Student: The target is a DUF1033 domain-containing protein from Carnobacterium, possibly just one domain of it, and the binder is a nanobody. Numbering runs sequentially along each chain.

Target: MFQVIELQGEYEPWWFFDDWKEQISQIKTFEIFDEALIDYQKKFELLYNEFPSYQTKKQYLAAFWDDEQNEYCPECEDDIQLFHSVMLLKEYNVIE

Starting nanobody: QVQLVESGGGSVQAGGSLRLSCAASGRTSELDHMAWFRQAPGKERENVAVIFLTVGLTYYAESVKGRFTISRDNAKNTVYLQMNSLKPEDTAVYYCAAGESDVAYNRNKDDSDYWGQGTQVTVSS

In silico complex, binder last:
């Protein structure tokens, strides 16, 4: 099973901190990789068109942001960058 | 560490076609994307098309969408730009560019890691 996962939150998706699932806004599950890849590509393209900054990691991990779209973090007493991300995973694991 | 060499530029009448090539050599295994930029006289350099090598997505600037096609030949580490229905406003120096995985980019900036020397495309009325 393949998962295409959309996230948004305080950090890029590839860190997998203990609470990373709290950033998830949508999960779609596919039996067939090519169908999952098409869904991942569609989401990637939407984010690429909406946000000017991005970073990718091999394989199929991407974070997008706008330097002007920050959230205030009261605990930090500072603004933090908001990331909009998409991942394609296999059995909830990074694909190598 | 990566060298990019463009070829295929030249002169053509409006409505014609040209095909640009960009051969990548060196440590190409970490490349995330390759792209074409162009710079017309007196204007800032602008992104024309991008191909994401792992995800397989292509992107086009609105001004060239439907007329230009970016593609690749993985066996030769070569990326192509097929330019059809050319207009005088497409006249520019065209640059091949590339970026690596694990590096942050901003598409409103020409912040790619590697750049070719450029090839002139001239479209006459």

Where is the site?

Tutor: It spans a target helix bearing Y40, F44, E45 and Y48, a strand from S53 to K57, and nearby residues including P52, K58, Y60 and W65. The structures and all effects on binding come from computation, not experiment.

Student: Does the first trial, F52Y+L57E+Y59S in the nanobody, raise, lower or preserve binding?

Tutor: It sharply lowers predicted binding. In the starting design, our baseline, these CDR2 residues cover target F44, E45, Y48 and Y54. The variant cannot be placed reliably, so I can only infer that making all three more polar suits this largely aromatic surface poorly.

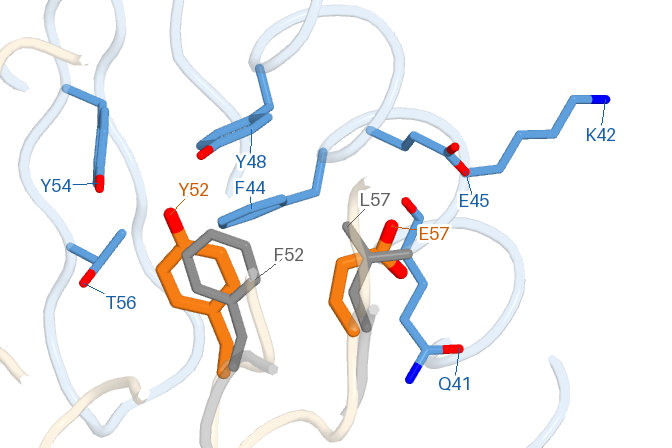
F52Y and L57E near target F44, E45 and Y48, with old side chains gray, new ones orange and target residues blue. The close-ups each come from a single predicted structure, whose polar contacts are dashed; the text goes by what most predictions agree on, which may be fewer bonds.

Student: In the model, does L57P+S101P+N106S tighten or loosen the complex?

Tutor: It loosens the modelled complex. Binder P57 keeps target F44 but loses E45, while the CDR3 changes remove hydrogen bonds to target S53 and the backbone of T56 and K58. The prolines may also strain their loops, but no single change can be blamed.

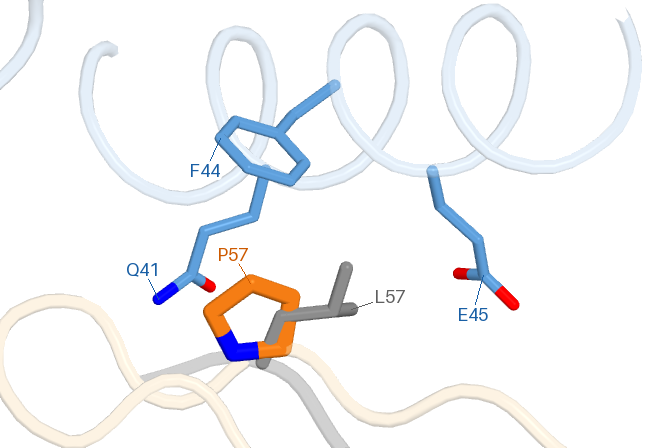
L57P beside target Q41, F44 and E45.

Student: Is V55I positive, negative or null for affinity?

Tutor: Positive, by prediction, and it becomes the baseline. Binder V55 rests against target Y40; isoleucine also reaches L37, F44 and Y60, keeping the backbone hydrogen bond to Q41. Its extra carbon probably fills this hydrophobic pocket better.

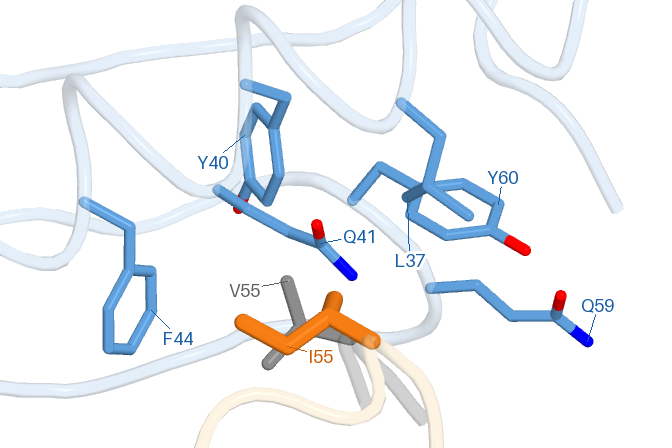
V55I among target L37, Y40, F44 and Y60.

Student: Does L57S raise, lower or preserve binding?

Tutor: It preserves predicted binding, so the baseline stays. Like leucine, serine contacts target F44 and E45, and it adds a hydrogen bond to E45, which may offset the smaller hydrophobic surface.

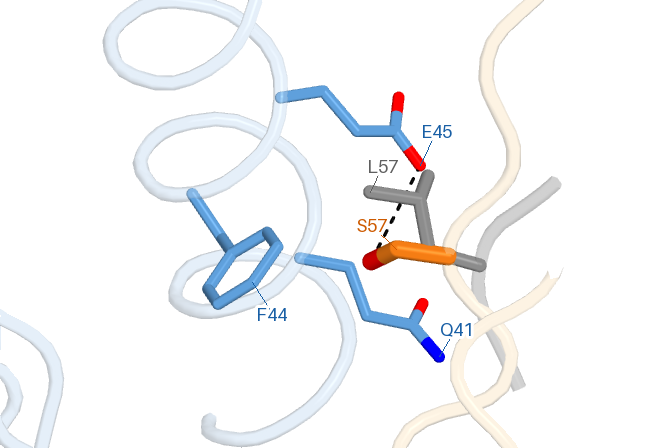
L57S beside target Q41, F44 and E45.

Student: Does G56S+L57R tighten or loosen the complex?

Tutor: It loosens it in the model. Binder R57 gains a salt bridge to target E45 and contact with Q41, but leaves F44. Binder S56 loses glycine's faint contact with Q41. Uncovering F44 or losing glycine's flexibility may outweigh the new charge pair.

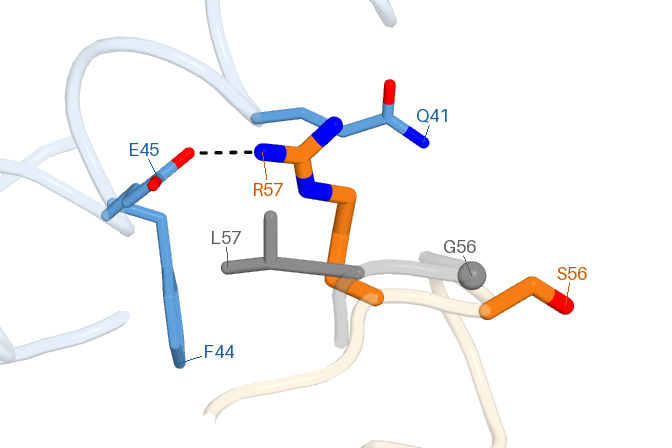
G56S and L57R near target Q41, F44 and E45.

Student: How would you rate S29H+R107K for affinity?

Tutor: Null, as computed, so neither is kept. Binder S29 only grazes target K58, and histidine finds no lasting partner. Binder K107, like arginine, hydrogen-bonds to the target backbone, at Y48 and F51 instead of Y48 and N49. Either long, positive side chain seems to suit this helix end.

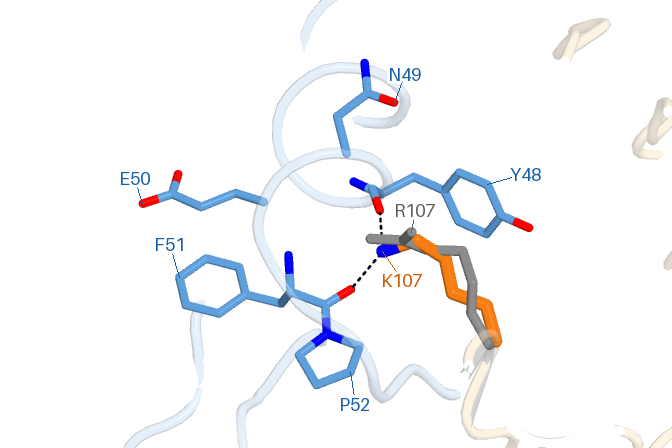
R107K beside target Y48, N49, F51 and P52.

Student: What does D32A+H33A do to binding?

Tutor: It lowers predicted binding. In CDR1, D32 loses its hydrogen bond and packing with target T56, and H33 its light touch on target Y54. Alanine is presumably too short to replace them, though the two effects cannot be separated.

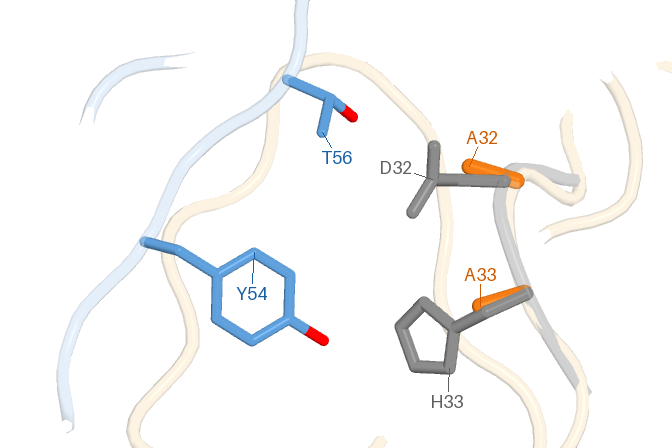
D32A and H33A near target Y54 and T56.

Student: Is the complex tighter or looser with F52D+S101F?

Tutor: Looser, in the model. Binder F52 lies against target F44, Y48 and Y54, whereas aspartate holds none of them. Binder F101 spreads over target T56, K57 and K58 but loses serine's hydrogen bond. Breaking the aromatic cluster is a plausible cause, though this trial does not isolate it.

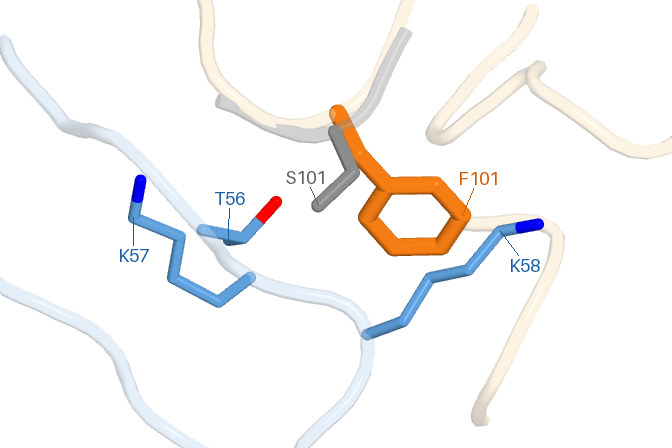
S101F beside target T56, K57 and K58.

Student: Rate I55T+R107E as positive, negative or null for affinity.

Tutor: Strongly negative, by prediction, with no trustworthy structure to inspect. Threonine probably fills the pocket of binder I55 poorly, and glutamate cannot donate the hydrogen bonds that binder R107 gives the backbone of target Y48 and N49.

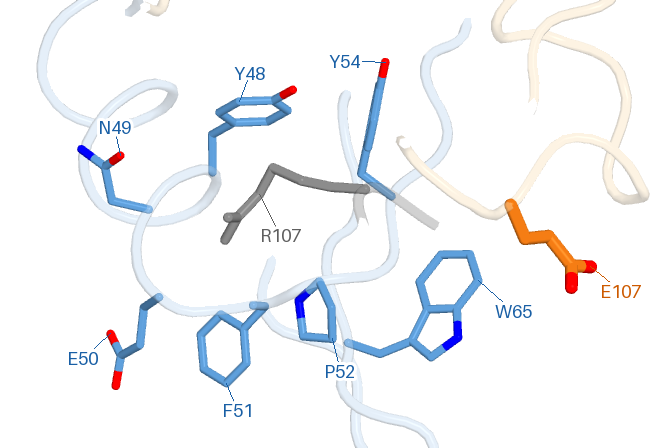
R107E laid onto the baseline's pose, near target Y48, N49 and P52.

Student: Does D32L+Y59R+Y105F raise, lower or preserve binding?

Tutor: It lowers computed binding. Binder L32 still touches target T56 but loses the hydrogen bond, and binder I55 loses its bond to target Q41; either could matter. Binder R59 keeps target Y48 and adds a bond to N49, while binder F105 retains tyrosine's contacts with target Y54.

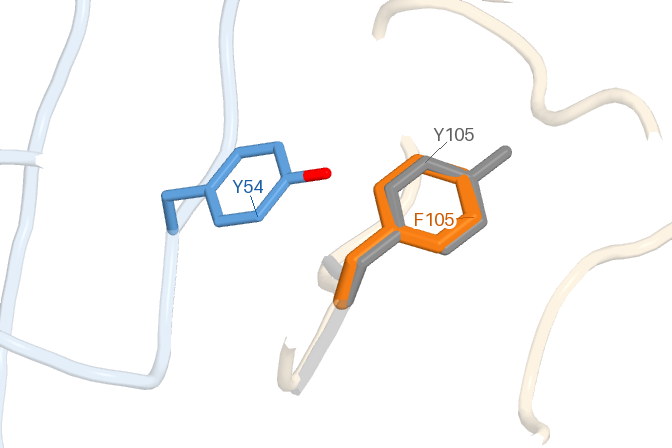
Y105F beside target Y54.

Student: Does S101N+D102N+V103A tighten or loosen the complex?

Tutor: Neither; the modelled complex is about as tight, and the baseline stands. Binder N102 trades a salt bridge with target K57 for a hydrogen bond, keeping its backbone pairing with T56. Binder N101 adds a bond to target T56, perhaps compensating, and binder position 103 stays peripheral.

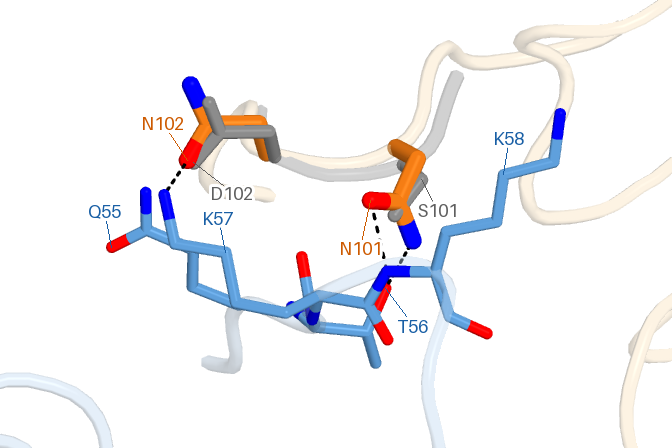
S101N and D102N along target Q55, T56, K57 and K58.

Student: Is L57F+Y59K positive, negative or null?

Tutor: Null for predicted affinity, so neither is adopted. Binder F57 keeps target F44 and E45 and reaches Y48, while binder K59 stays on Y48 and hydrogen-bonds to N49. Added contacts need not bring a gain.

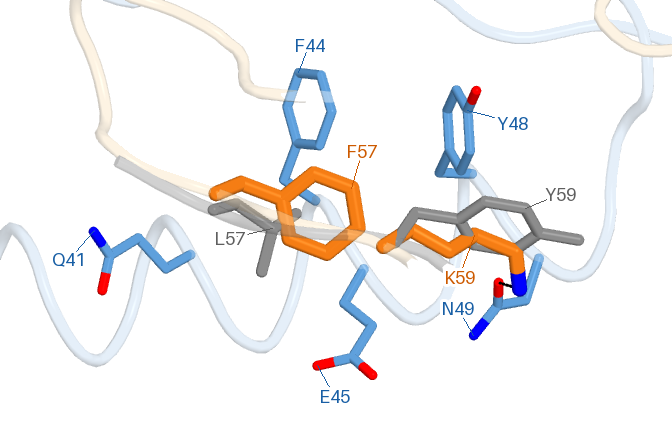
L57F and Y59K against target F44, E45, Y48 and N49.

Student: What happens to binding with S101A+D110N?

Tutor: Predicted binding rises, and both changes join the baseline. Binder A101 still leans on target K58 but loses serine's hydrogen bond, and binder position 110 has no stable target contact before or after. Binder Y59 gains contact with target N49, but the contacts do not really explain the improvement.

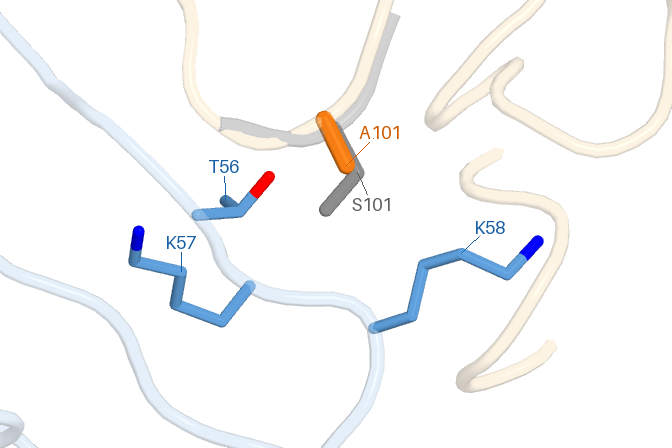
S101A beside target T56, K57 and K58.

Student: Does L57I+R107T tighten or loosen the complex?

Tutor: It greatly loosens the modelled complex. Binder T107 bonds to target P52 but loses arginine's hydrogen bonds to the backbone of Y48, N49 and F51. Binder I57 loses target E45. Since serine is tolerated at binder position 57, I suspect the shortened side chain at 107, although isoleucine's branching could contribute.

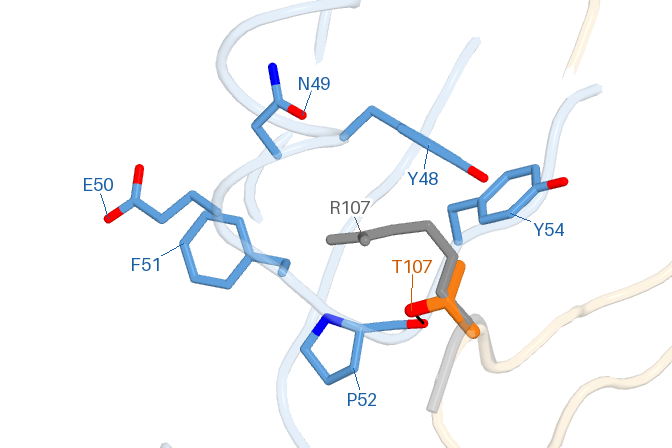
R107T near target Y48, N49, F51 and P52.

Student: How does G56D+A104N+D111N rate for affinity?

Tutor: Null, by prediction, leaving the baseline as it is. Binder D56 gains a backbone hydrogen bond to target Q41, while neighboring binder L57 loses target E45. Binder N104 sits against target W65 as alanine does, and binder position 111 makes no lasting contact either way.

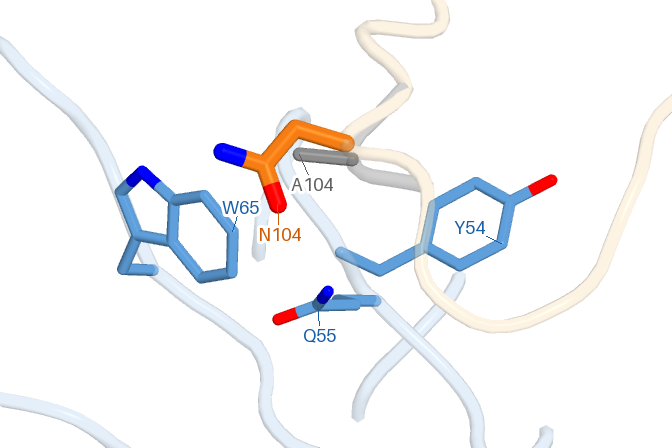
A104N near target Y54, Q55 and W65.

Student: Does S29L raise, lower or preserve binding?

Tutor: It preserves predicted binding and is not carried forward. In this baseline, the backbone of binder S29 hydrogen-bonds to target K58. Leucine merely brushes that residue, suggesting the bond contributes little.

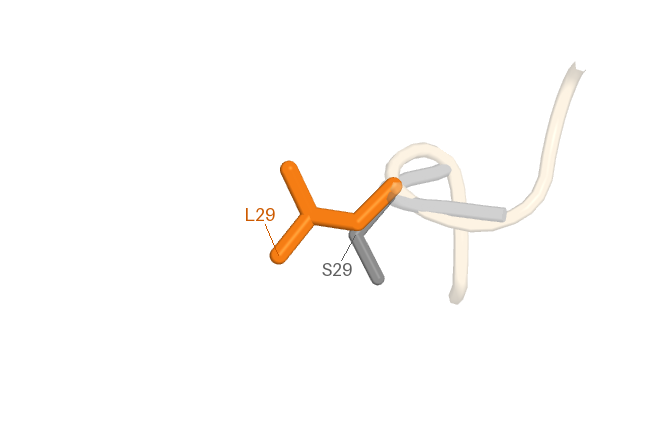
S29L, with no target residue close enough to draw.

Student: Is the complex tighter or looser with D32T+L57K+D102S?

Tutor: Far looser, as computed, with no dependable pose. In the baseline, binder D32 bonds to target T56, binder L57 lies on the target helix, and binder D102 forms a salt bridge with target K57. Removing two acids and adding a lysine may be unfavorable at a site carrying K57 and K58.

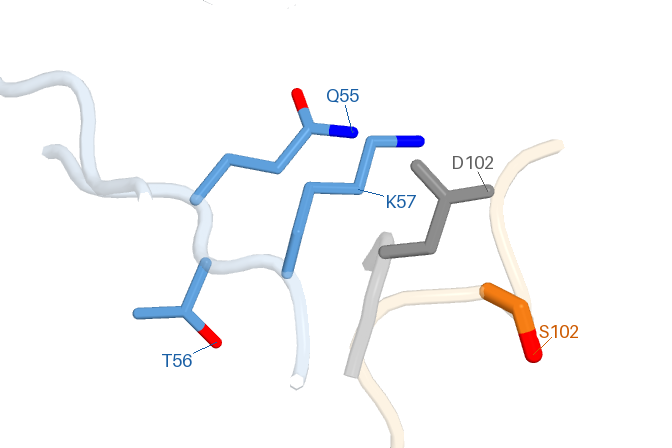
D102S laid onto the baseline's pose, near target Q55, T56 and K57.

Student: Rate A104N+D111N+S112Y for affinity.

Tutor: Positive, by prediction, and all three are kept. Binder N104 stays on target W65 and adds a hydrogen bond to Q55. Binder N111 still has no steady partner, while Y112 newly grazes target Y48 and Y54. Binder H33 now bonds to target Y54 as binder F52 leaves it. Because A104N+D111N gives no gain alongside G56D, either S112Y helps or G56D masks a benefit.

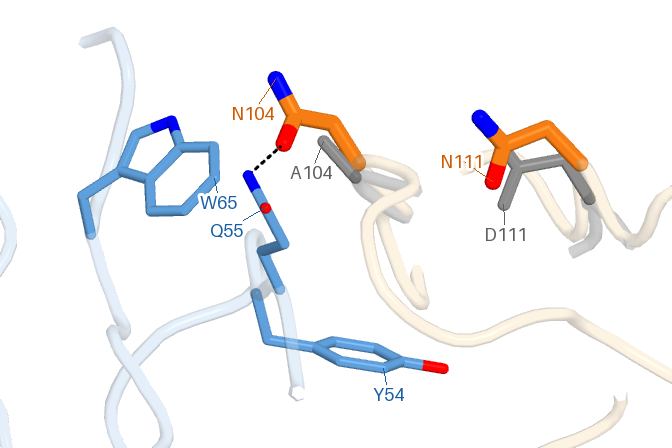
A104N and D111N, shown with target Y54, Q55 and W65.

Student: Which design is best overall?

Tutor: The one carrying V55I+S101A+A104N+D110N+D111N+S112Y. It has a confidently modelled interface and far better predicted binding than the start.

Final nanobody: QVQLVESGGGSVQAGGSLRLSCAASGRTSELDHMAWFRQAPGKERENVAVIFLTIGLTYYAESVKGRFTISRDNAKNTVYLQMNSLKPEDTAVYYCAAGEADVNYNRNKNNYDYWGQGTQVTVSS

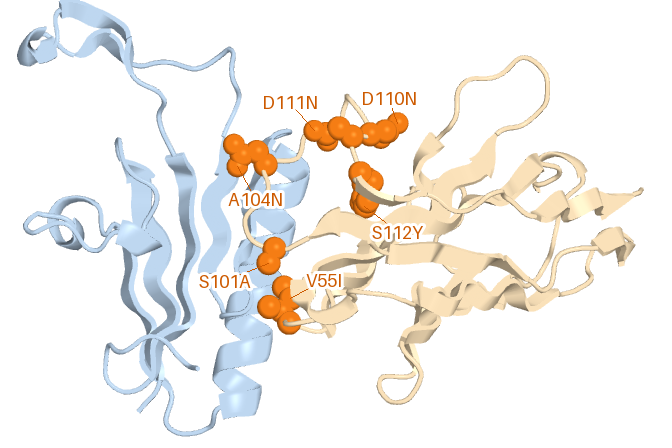
The final complex, with the target pale blue, the binder pale orange and side chains that differ from the start as orange spheres.

Student: What does this target want from a binder?

Tutor: The predictions favor hydrophobic CDR2 residues against the target helix: isoleucine at binder position 55 for the pocket of target Y40, F44 and Y60, the only gain traced to one change, and probably phenylalanine at 52. Binder positions 57 and 59 accept more variety.

They also favor CDR3 backbone pairing, with binder 102, 105 and 107 meeting target T56, Y54 and P52. On the binder, position 107 appears to need a long, positive hydrogen-bond donor, and 32 does well with aspartate bonding to target T56. Alanine at 101 and asparagine at 104 fit, though their gains come with other changes.

The predictions disfavor combinations that put acid at binder 52 or 107, shorten 107, replace D32 or place prolines at 57 and 101.